# Substitutions in a nanobody designed against YhbY

The target was the ribosome assembly RNA-binding protein YhbY from Pseudomonadota.

Target sequence: MAARKPLTSEDKKRLRGIGHDLKPIVTIGGNGVTEGVLAELDRALTDHELIKLKIAAGERDDRQPVIDYVTAETRCELVASIGKIALLYRRNPKADPKKSNVR

Starting nanobody, numbered sequentially along the chain: QLQLVESGGGLVQAGGSMRLSCAASGTLVVKYQGWHRQAPGKQRELVARIARLITDYDDSVKGRFTISRDNTKNTVYLQMNSLKVEDTAVYYCAAIAGTSRYSDALKVYWGQGTQVTVSS

Predicted starting complex, target first:
């Protein structure tokens, strides 16, 4: 769904600040992107809205297509990527403020 | 087990148009395709992506580039209009594919790249 308001540069700067201390809670390993990984990503984004994904296996150049694919499938946004880590955001208006990393 | 062949690149003057093609062959099921580009001295970056539910573009190309897919030819296209010198790069087709629709291990595949040069 591309109709949602995109994150501004200021939004991304704020989210990067919050994300700095987060630990990755989803990892894509040697088995690659599986339906299980996508389900785990969806649940984590629903609960926490802002998460780190670690792409632990594969070639460096493969990371961007992996990020592009998982963001398309989960309908989330890439806030930043550094090395093997991607900071991902998906707003959930019904998120529990105690679980969300951004509330 | 998946081959991606880009074609359509070349030299074009600024303001011109060009269409890139990415033909996929092989036995794998393609779940995702994208066009990426790499300018001299820069990292490879996403230009456009096409998946089952979305089509999306980098902000720098929105309104000028259109990605499309012809499933009968197993080919993805990138129509590039109003080209700028800044669009000069090697353009790569990427795919995420596996052995079945329910594959447990999707892998990334790349084409060889096609050079696009936009002269002023």
């Amino acid at each position: 769904m591309a109709a949602r308001k995109p994150l501004t540069s200021e939004d991304k700067k704020r989210l990067r600040g919050i994300g700095h201390d987060l630990k990755p809670i989803v990892t894509i390993g040697g088995n690659g992107v599986t339906e299980g990984v996508l389900a785990e990503l969806d649940r984590a984004l629903t609960d926490h809205e802002l998460i780190k994904l670690k792409i632990a296996a594969g070639e460096r150049d493969d990371r961007q297509p992996v990020i592009d694919y998982v963001t398309a499938e989960t309908r989330c946004e890439l806030v930043a990527s550094i090395g093997k880590i991607a900071l991902l955001y998906r707003r959930n208006p019904k998120a529990d403020p105690k679980k969300s990393n951004v509330r | 087990q998946l081959q991606l062949v880009e074609s359509g690149g070349g030299l074009v003057q600024a303001g011109g148009s060009m269409r890139l093609s990415c033909a996929a062959s092989g036995t794998l099921v393609v779940k995702y395709q994208g066009w990426h580009r790499q300018a001299p001295g820069k990292q490879r970056e996403l230009v456009a992506r096409i998946a089952r539910l979305i089509t999306d573009y980098d902000d720098s190309v929105k309104g000028r580039f259109t990605i499309s897919r012809d499933n009968t030819k197993n080919t993805v296209y990138l129509q590039m209009n109003s080209l700028k010198v800044e669009d000069t790069a090697v353009y790569y087709c990427a795919a995420i594919a596996g052995t079945s629709r329910y594959s447990d291990a999707l892998k990334v595949y790349w084409g060889q790249g096609t050079q696009v040069t936009v002269s002023s």

All structures and effects on binding described here were computational predictions, not laboratory measurements.

## Round 1: Tyr102→Ile, Val108→Lys

Tyr102→Ile with Val108→Lys made the modelled interaction much weaker, and the variant could not be placed reliably. Both positions lay in the nanobody's CDR3 loop, where Tyr102 had only grazed target Glu35 and Val108 had rested against target Asp62 and Pro65. A long, charged lysine may have fitted poorly beside the proline, although neither substitution was tested alone.

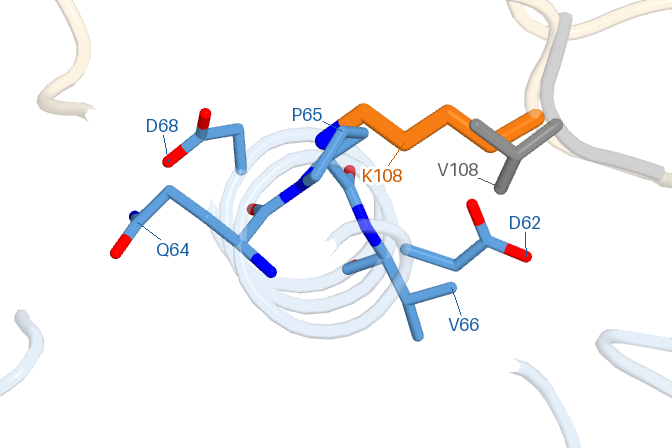
Val108→Lys laid onto the parent's pose near target Asp62 and Pro65, with the old side chain gray, the new one orange and target residues blue. The close-ups each come from a single predicted structure, whose polar contacts are dashed; the text goes by what most predictions agree on, which may be fewer bonds.

## Round 2: Leu106→Asp

With Leu106→Asp alone, the modelled interaction became much weaker than for the starting sequence. The CDR3 leucine had lain against target Tyr69, and no dependable complex emerged without it. Aspartate probably offered the aromatic ring too little nonpolar surface while adding a charge that was costly to bury.

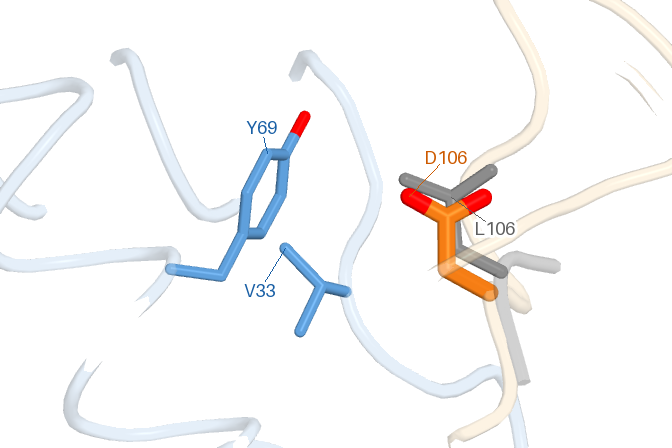
Leu106→Asp laid onto the parent's pose, beside target Val33 and Tyr69.

## Round 3: Tyr32→Val, Tyr57→Ala, Ala105→Gly, Val108→Ala

Combining Tyr32→Val, Tyr57→Ala, Ala105→Gly and Val108→Ala greatly weakened the modelled interaction and left the pose uncertain. Tyr32 in CDR1 had contacted target Asp68 and Tyr69, and binder Val108 had met the same helix, whereas binder Tyr57 and Ala105 had made little or no contact. Lost helix coverage was a plausible cause, but no single substitution could be blamed.

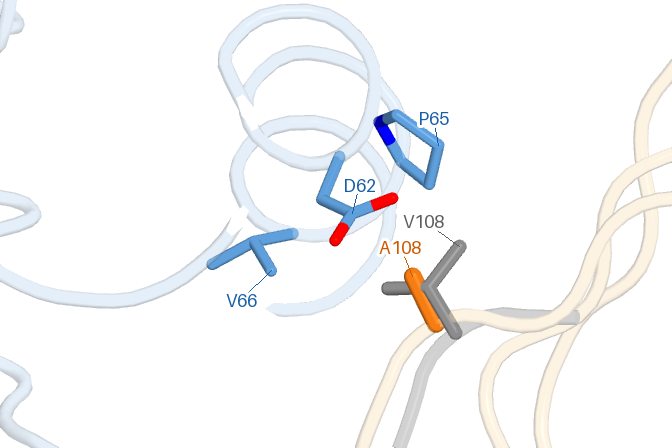
Val108→Ala with target Asp62, Pro65 and Val66.

## Round 4: Ala105→Gly

On its own, Ala105→Gly strengthened the modelled interaction, and this variant became the parent sequence. The CDR3 alanine had brushed only target Asn31, while glycine lay lightly along the target loop from Asn31 to Thr34. Having no side chain and more backbone freedom, glycine probably let the two loops settle together.

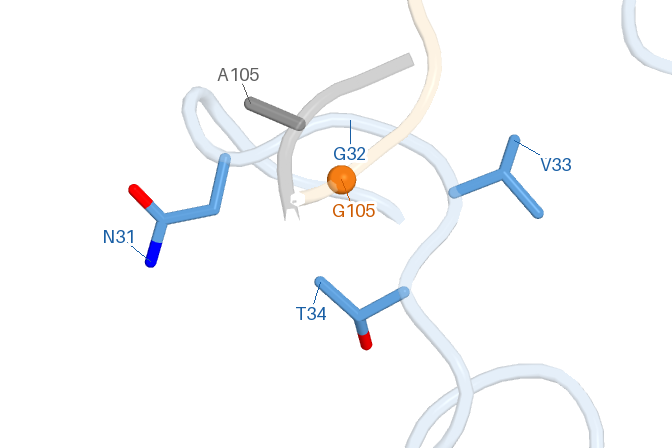
Ala105→Gly beside target Asn31, Gly32, Val33 and Thr34.

## Round 5: Gly105→Arg

Gly105→Arg gave a weaker modelled interaction than the new parent sequence. Arginine hydrogen-bonded to the backbone of target Gly30 and leaned on Asn31, but gave up glycine's reach along that loop. Elsewhere, binder Arg44 and Ile96 lost packing against target Asp61 and Val66, respectively. The new hydrogen bond apparently did not repay these losses.

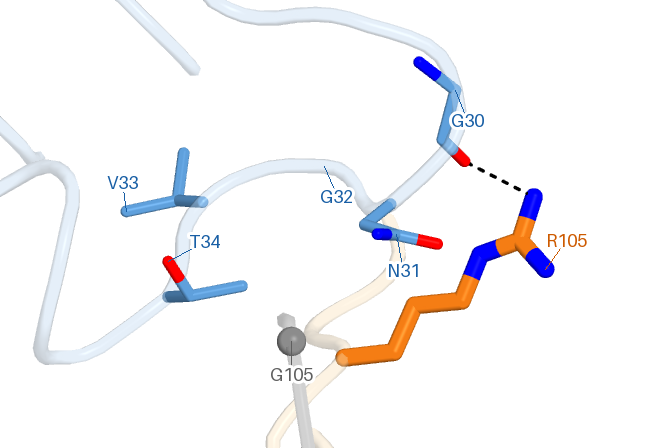
Gly105→Arg along the target loop from Gly30 to Thr34.

## Round 6: Tyr32→Leu, Val108→Ala

The modelled interaction weakened with Tyr32→Leu and Val108→Ala. In the parent sequence, binder Tyr32 had touched target Pro65, Asp68 and Tyr69 and hydrogen-bonded to Asp68. Leucine lost that bond and the proline contact, whereas binder Ala108 kept both of valine's partners. This pointed to position 32 without proving it responsible.

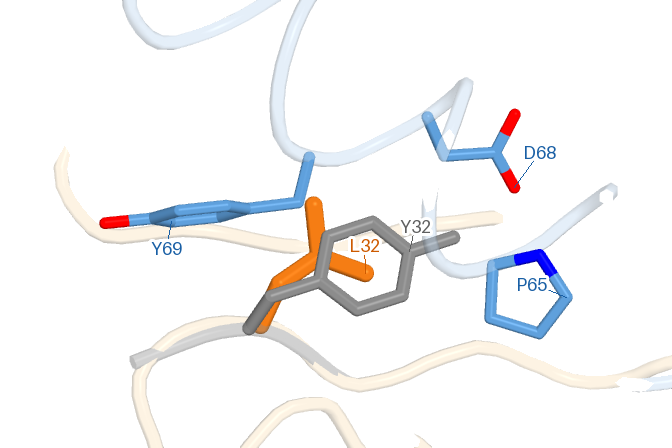
Tyr32→Leu with target Pro65, Asp68 and Tyr69.

## Round 7: Tyr32→Phe, Ile96→Val

Tyr32→Phe with Ile96→Val left the modelled interaction about the same, so the parent sequence stayed. Phenylalanine lacked the hydroxyl for bonding to target Asp68, but still contacted Asp68 and Tyr69 and traded Pro65 for Ala72. In CDR3, the shorter Val96 kept target Pro65 and Tyr69 while losing Val66. The ring at binder position 32 may therefore have mattered more than its hydrogen bond.

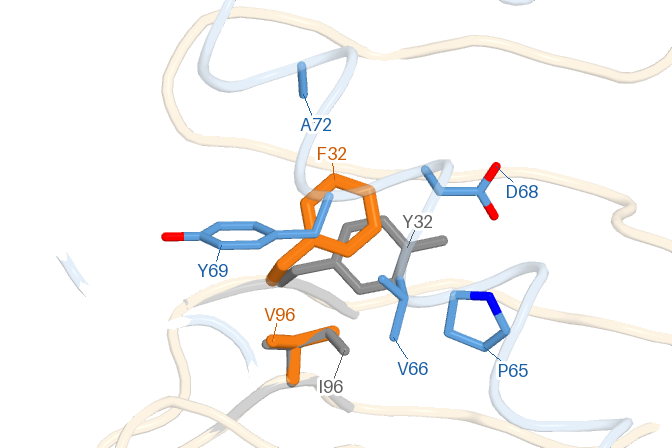
Tyr32→Phe and Ile96→Val with target Pro65, Val66, Asp68, Tyr69 and Ala72.

## Round 8: Tyr102→Asn, Gly105→Ala

Together, Tyr102→Asn and Gly105→Ala weakened the modelled interaction. Asparagine preserved the contact with target Glu35, while alanine pressed against target Asn31 instead of skimming the loop. Since round 4 had isolated the preference for glycine, restoring alanine was the likelier cause.

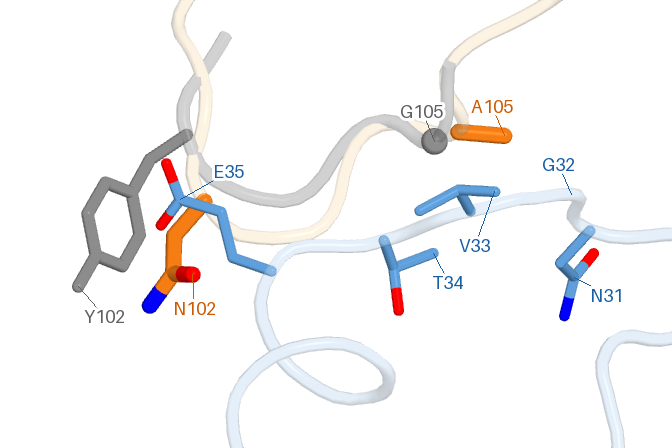
Gly105→Ala and Tyr102→Asn beside target residues Asn31 to Glu35.

## Round 9: Ala94→Val, Ile96→Leu, Ser103→Val, Val108→Ile

After Ala94→Val, Ile96→Leu, Ser103→Val and Val108→Ile, all in CDR3, the modelled interaction was essentially unchanged, and none was kept. Val94 met target Pro65 more fully, Leu96 lost target Val66, and Ile108 exchanged the proline for that valine. Val103 found no steady partner, and binder Tyr32 lost its hydrogen bond. Gains and losses along the helix seemed to cancel.

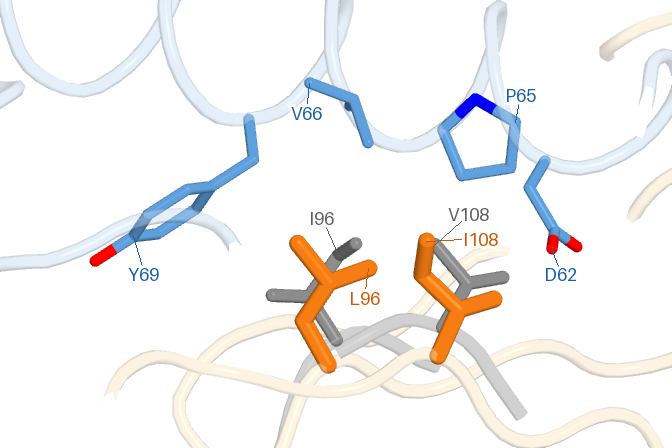
Ile96→Leu and Val108→Ile with target Asp62, Pro65, Val66 and Tyr69.

## Round 10: Ile96→Thr, Tyr102→His, Lys107→Thr, Val108→Ile

A much weaker modelled interaction followed Ile96→Thr, Tyr102→His, Lys107→Thr and Val108→Ile, with no trustworthy pose. Binder Ile96 had covered target Pro65, Val66 and Tyr69, a largely nonpolar patch that probably suited threonine's hydroxyl poorly. Ile108 had been tolerated in round 9, but changing binder Tyr102 beside target Glu35, or Lys107 near the target loop, could also have contributed.

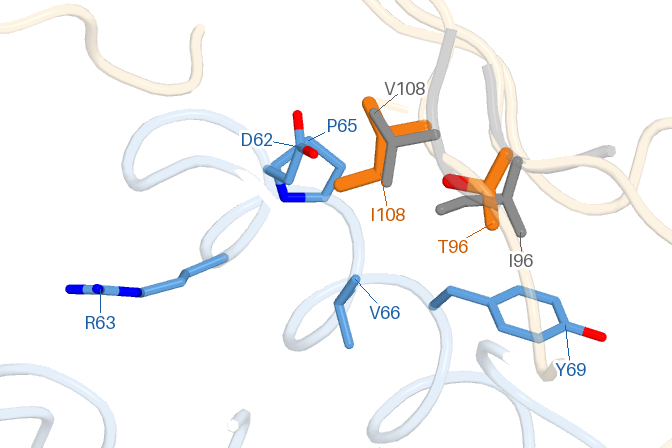
Ile96→Thr and Val108→Ile laid onto the parent's pose, near target Asp62, Pro65, Val66 and Tyr69.

## Round 11: Lys31→Ser, Tyr32→Phe, Tyr102→Phe, Gly105→Glu

Lys31→Ser, Tyr32→Phe, Tyr102→Phe and Gly105→Glu sharply weakened the modelled interaction, and the nanobody shifted on the target. Its Ser31 and Phe102 still reached target Tyr69 and Glu35, respectively, but Phe32 lost the Asp68 hydrogen bond and Pro65 contact on the target helix. Binder Glu105 merely grazed target Asn31. Earlier rounds made the loss of glycine a reasonable suspect.

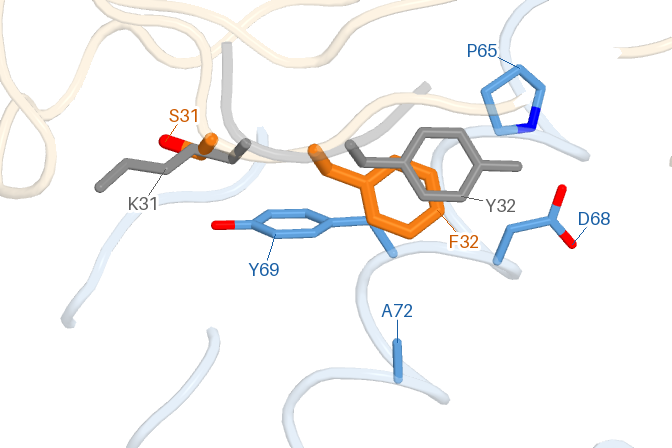
Tyr32→Phe and Lys31→Ser with target Pro65, Asp68, Tyr69 and Ala72.

## Round 12: Gly105→Met, Leu106→Gln

With Gly105→Met and Leu106→Gln, the modelled interaction got weaker. Binder Leu106 had combined a backbone-to-backbone hydrogen bond to target Val33 with a contact to target Tyr69. Glutamine bonded to the backbones of target Asn31 and Val33 but left the ring, while methionine rested on Asn31. Binder Tyr32 also lost its hydrogen bond, suggesting that the new loop contacts came at the expense of those on the helix.

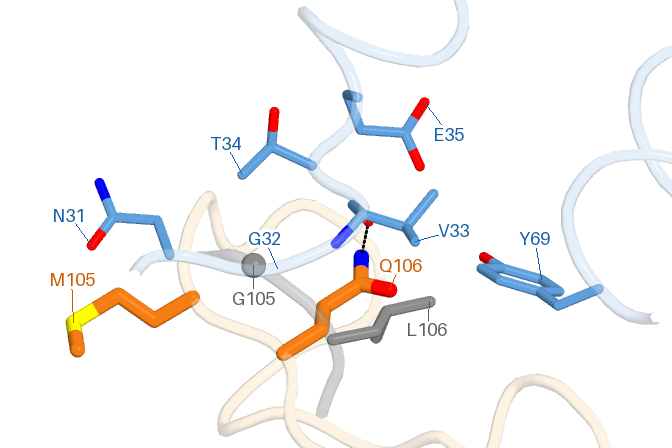
Leu106→Gln and Gly105→Met with target Asn31, Val33 and Tyr69.

## Round 13: Tyr32→Ser, Ile96→Leu, Ser103→Asp, Gly105→Leu

The modelled interaction became far weaker with Tyr32→Ser, Ile96→Leu, Ser103→Asp and Gly105→Leu. No reliable complex was available to inspect. In the binder, Leu96 had been tolerated before and Ser103 had lacked a steady partner, so suspicion fell on removing the Tyr32 ring from the target helix and crowding the target loop with Leu105.

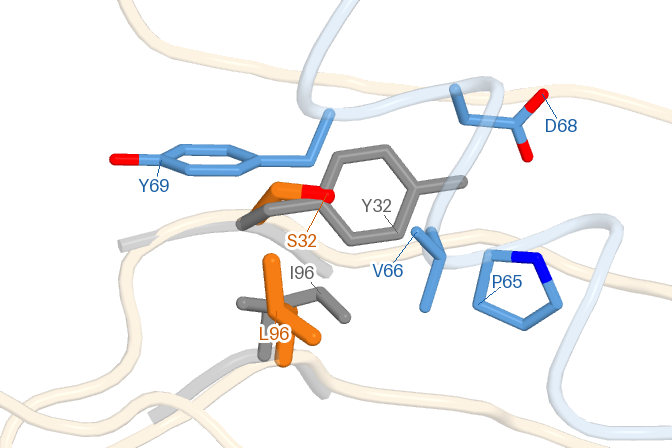
Tyr32→Ser and Ile96→Leu with target Pro65, Val66, Asp68 and Tyr69.

## Round 14: Arg49→Phe, Leu106→Tyr

Arg49→Phe and Leu106→Tyr made the modelled interaction stronger, and both entered the parent sequence. In CDR2, Arg49 had formed a salt bridge with target Asp68 and hydrogen bonds to its backbone and to target Thr71; phenylalanine simply lay against Asp68. Binder Tyr106 kept the backbone bond to target Val33 but lost Tyr69. These local changes did not explain the gain, though new contacts from binder Arg52 to target Glu73 and binder Lys107 to target Asn31 may have helped.

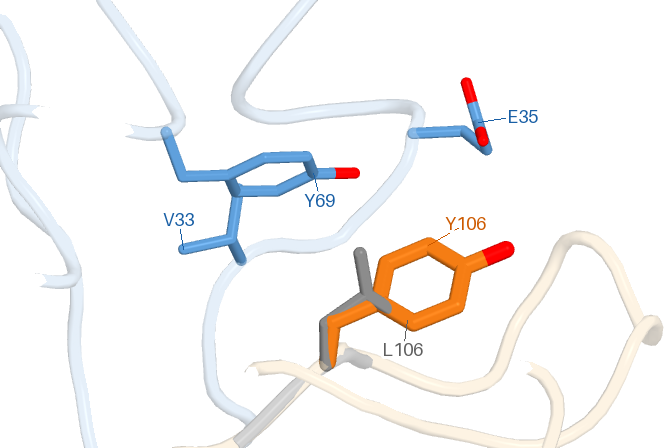
Leu106→Tyr with target Val33, Glu35 and Tyr69.

## Round 15: Ile96→Trp

Ile96→Trp alone left the modelled interaction much weaker than for the updated parent sequence, and no convincing pose remained. Isoleucine had fitted against target Pro65 and Tyr69. Since valine and leucine had been tolerated in combinations, tryptophan's double ring was probably too large for this space.

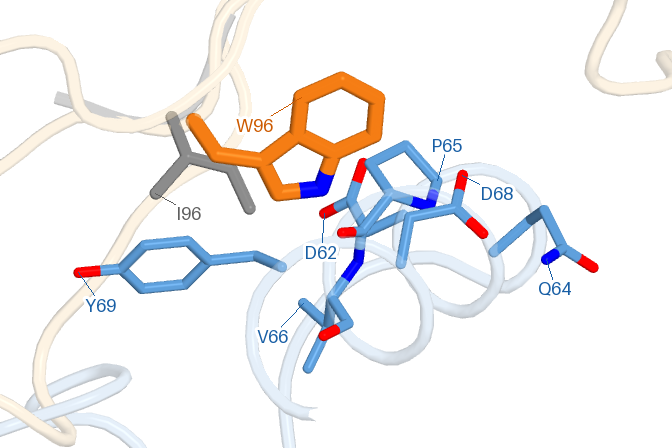
Ile96→Trp laid onto the parent's pose, near target Pro65, Val66 and Tyr69.

## Round 16: Arg52→Lys, Ile54→Leu, Tyr106→Phe, Lys107→Ile

Arg52→Lys, Ile54→Leu, Tyr106→Phe and Lys107→Ile made no clear difference to the modelled interaction and were not carried forward. Binder Leu54 still met target Ala72, and binder Phe106 kept the backbone bond to target Val33. However, lysine at 52 lost the salt bridge to target Glu73 and sat near the like charge of target Arg75, while isoleucine at 107 lost a hydrogen bond to target Gly30. The contacts did not explain why this cost so little.

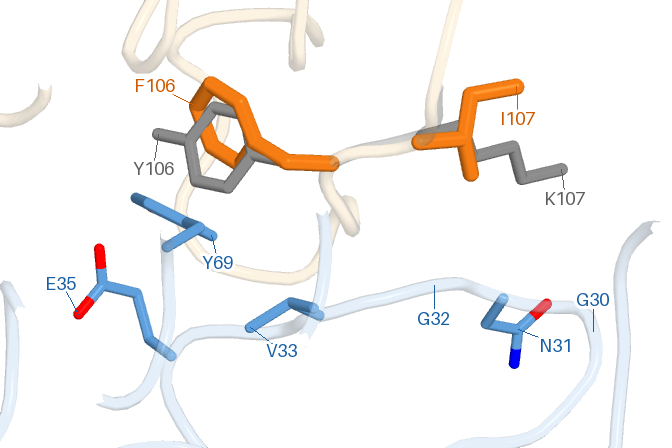
Tyr106→Phe and Lys107→Ile with target Gly30, Asn31, Gly32 and Val33.

## Round 17: Ala51→Thr, Tyr102→Gly, Tyr106→Leu, Val108→Ala

The modelled interaction grew stronger with Ala51→Thr, Tyr102→Gly, Tyr106→Leu and Val108→Ala, giving a new parent sequence. The restored Leu106 regained target Tyr69 while keeping its backbone bond. Thr51 in CDR2 brushed target Tyr69 and Ala72, Gly102 eased away from target Glu35, and Ala108 kept only target Asp62. Binder Leu46 and Leu53 also gained contacts with target Gln64 and Glu73, respectively. Better coverage of Tyr69 may have helped, but the substitutions were not separated.

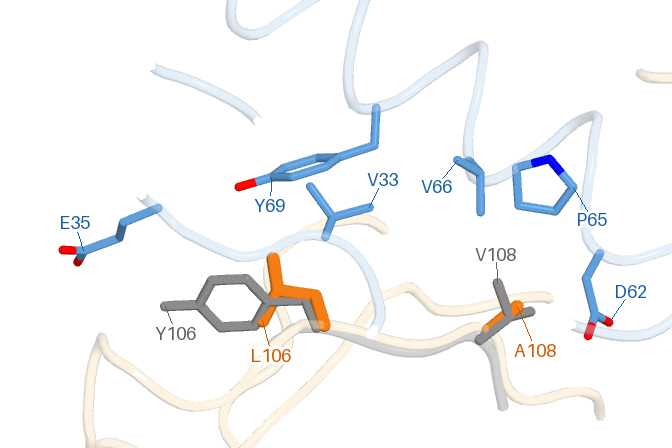
Tyr106→Leu and Val108→Ala with target Val33, Asp62, Pro65 and Tyr69.

## Round 18: Lys31→Phe

Under Lys31→Phe, the modelled interaction held roughly steady, and the parent sequence kept its lysine. Both side chains at this CDR1 position lay against target Tyr69, suggesting that lysine's hydrocarbon stem served about as well as a ring.

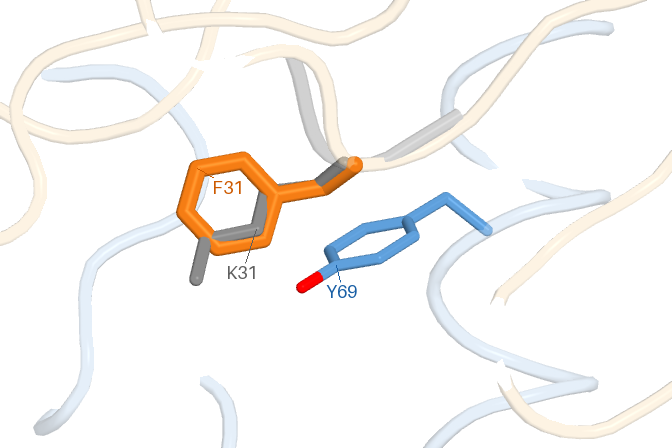
Lys31→Phe beside target Tyr69.

## The final design and what the predictions favored

The best design came from round 17, with a modelled interaction far stronger than the start's. It carried Arg49→Phe, Ala51→Thr, Tyr102→Gly, Ala105→Gly and Val108→Ala, and its interface was predicted with confidence.

Final nanobody: QLQLVESGGGLVQAGGSMRLSCAASGTLVVKYQGWHRQAPGKQRELVAFITRLITDYDDSVKGRFTISRDNTKNTVYLQMNSLKVEDTAVYYCAAIAGTSRGSDGLKAYWGQGTQVTVSS

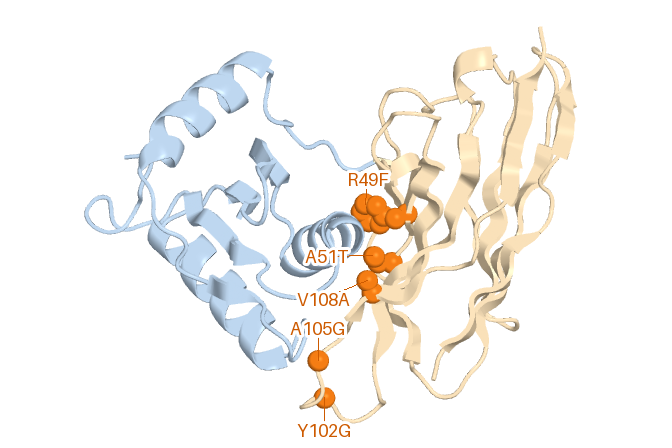
The whole final complex, with the target pale blue, the binder pale orange and side chains that differ from the start as orange spheres.

The predictions favored close coverage of the target helix around Pro65, Val66, Asp68 and Tyr69. On the binder, that meant an aromatic ring at 32, a medium-sized aliphatic side chain at 96 and a hydrophobic residue at 106, where leucine reached target Tyr69 and aromatic rings were also accommodated. Glycine was preferred at 105, and in the final design the backbones of binder Gly105 and Leu106 bonded to those of target Asn31 and Val33.

Around this core, CDR2 met target Asp68, Ala72 and Glu73, while framework residues His36, Arg44, Leu46 and Trp110 lined the helix from target Asp61 to Asp68, although these four were never varied. Binder position 31 accepted lysine or phenylalanine, and 108 accepted alanine, valine or isoleucine in suitable combinations.

The clearest things to avoid in the binder were tryptophan at 96, aspartate at 106 and a side chain at 105. With less certainty, because they came only in combinations, the predictions also disfavored a nonaromatic residue at 32, a polar one at 96 or 106, and lysine at 108.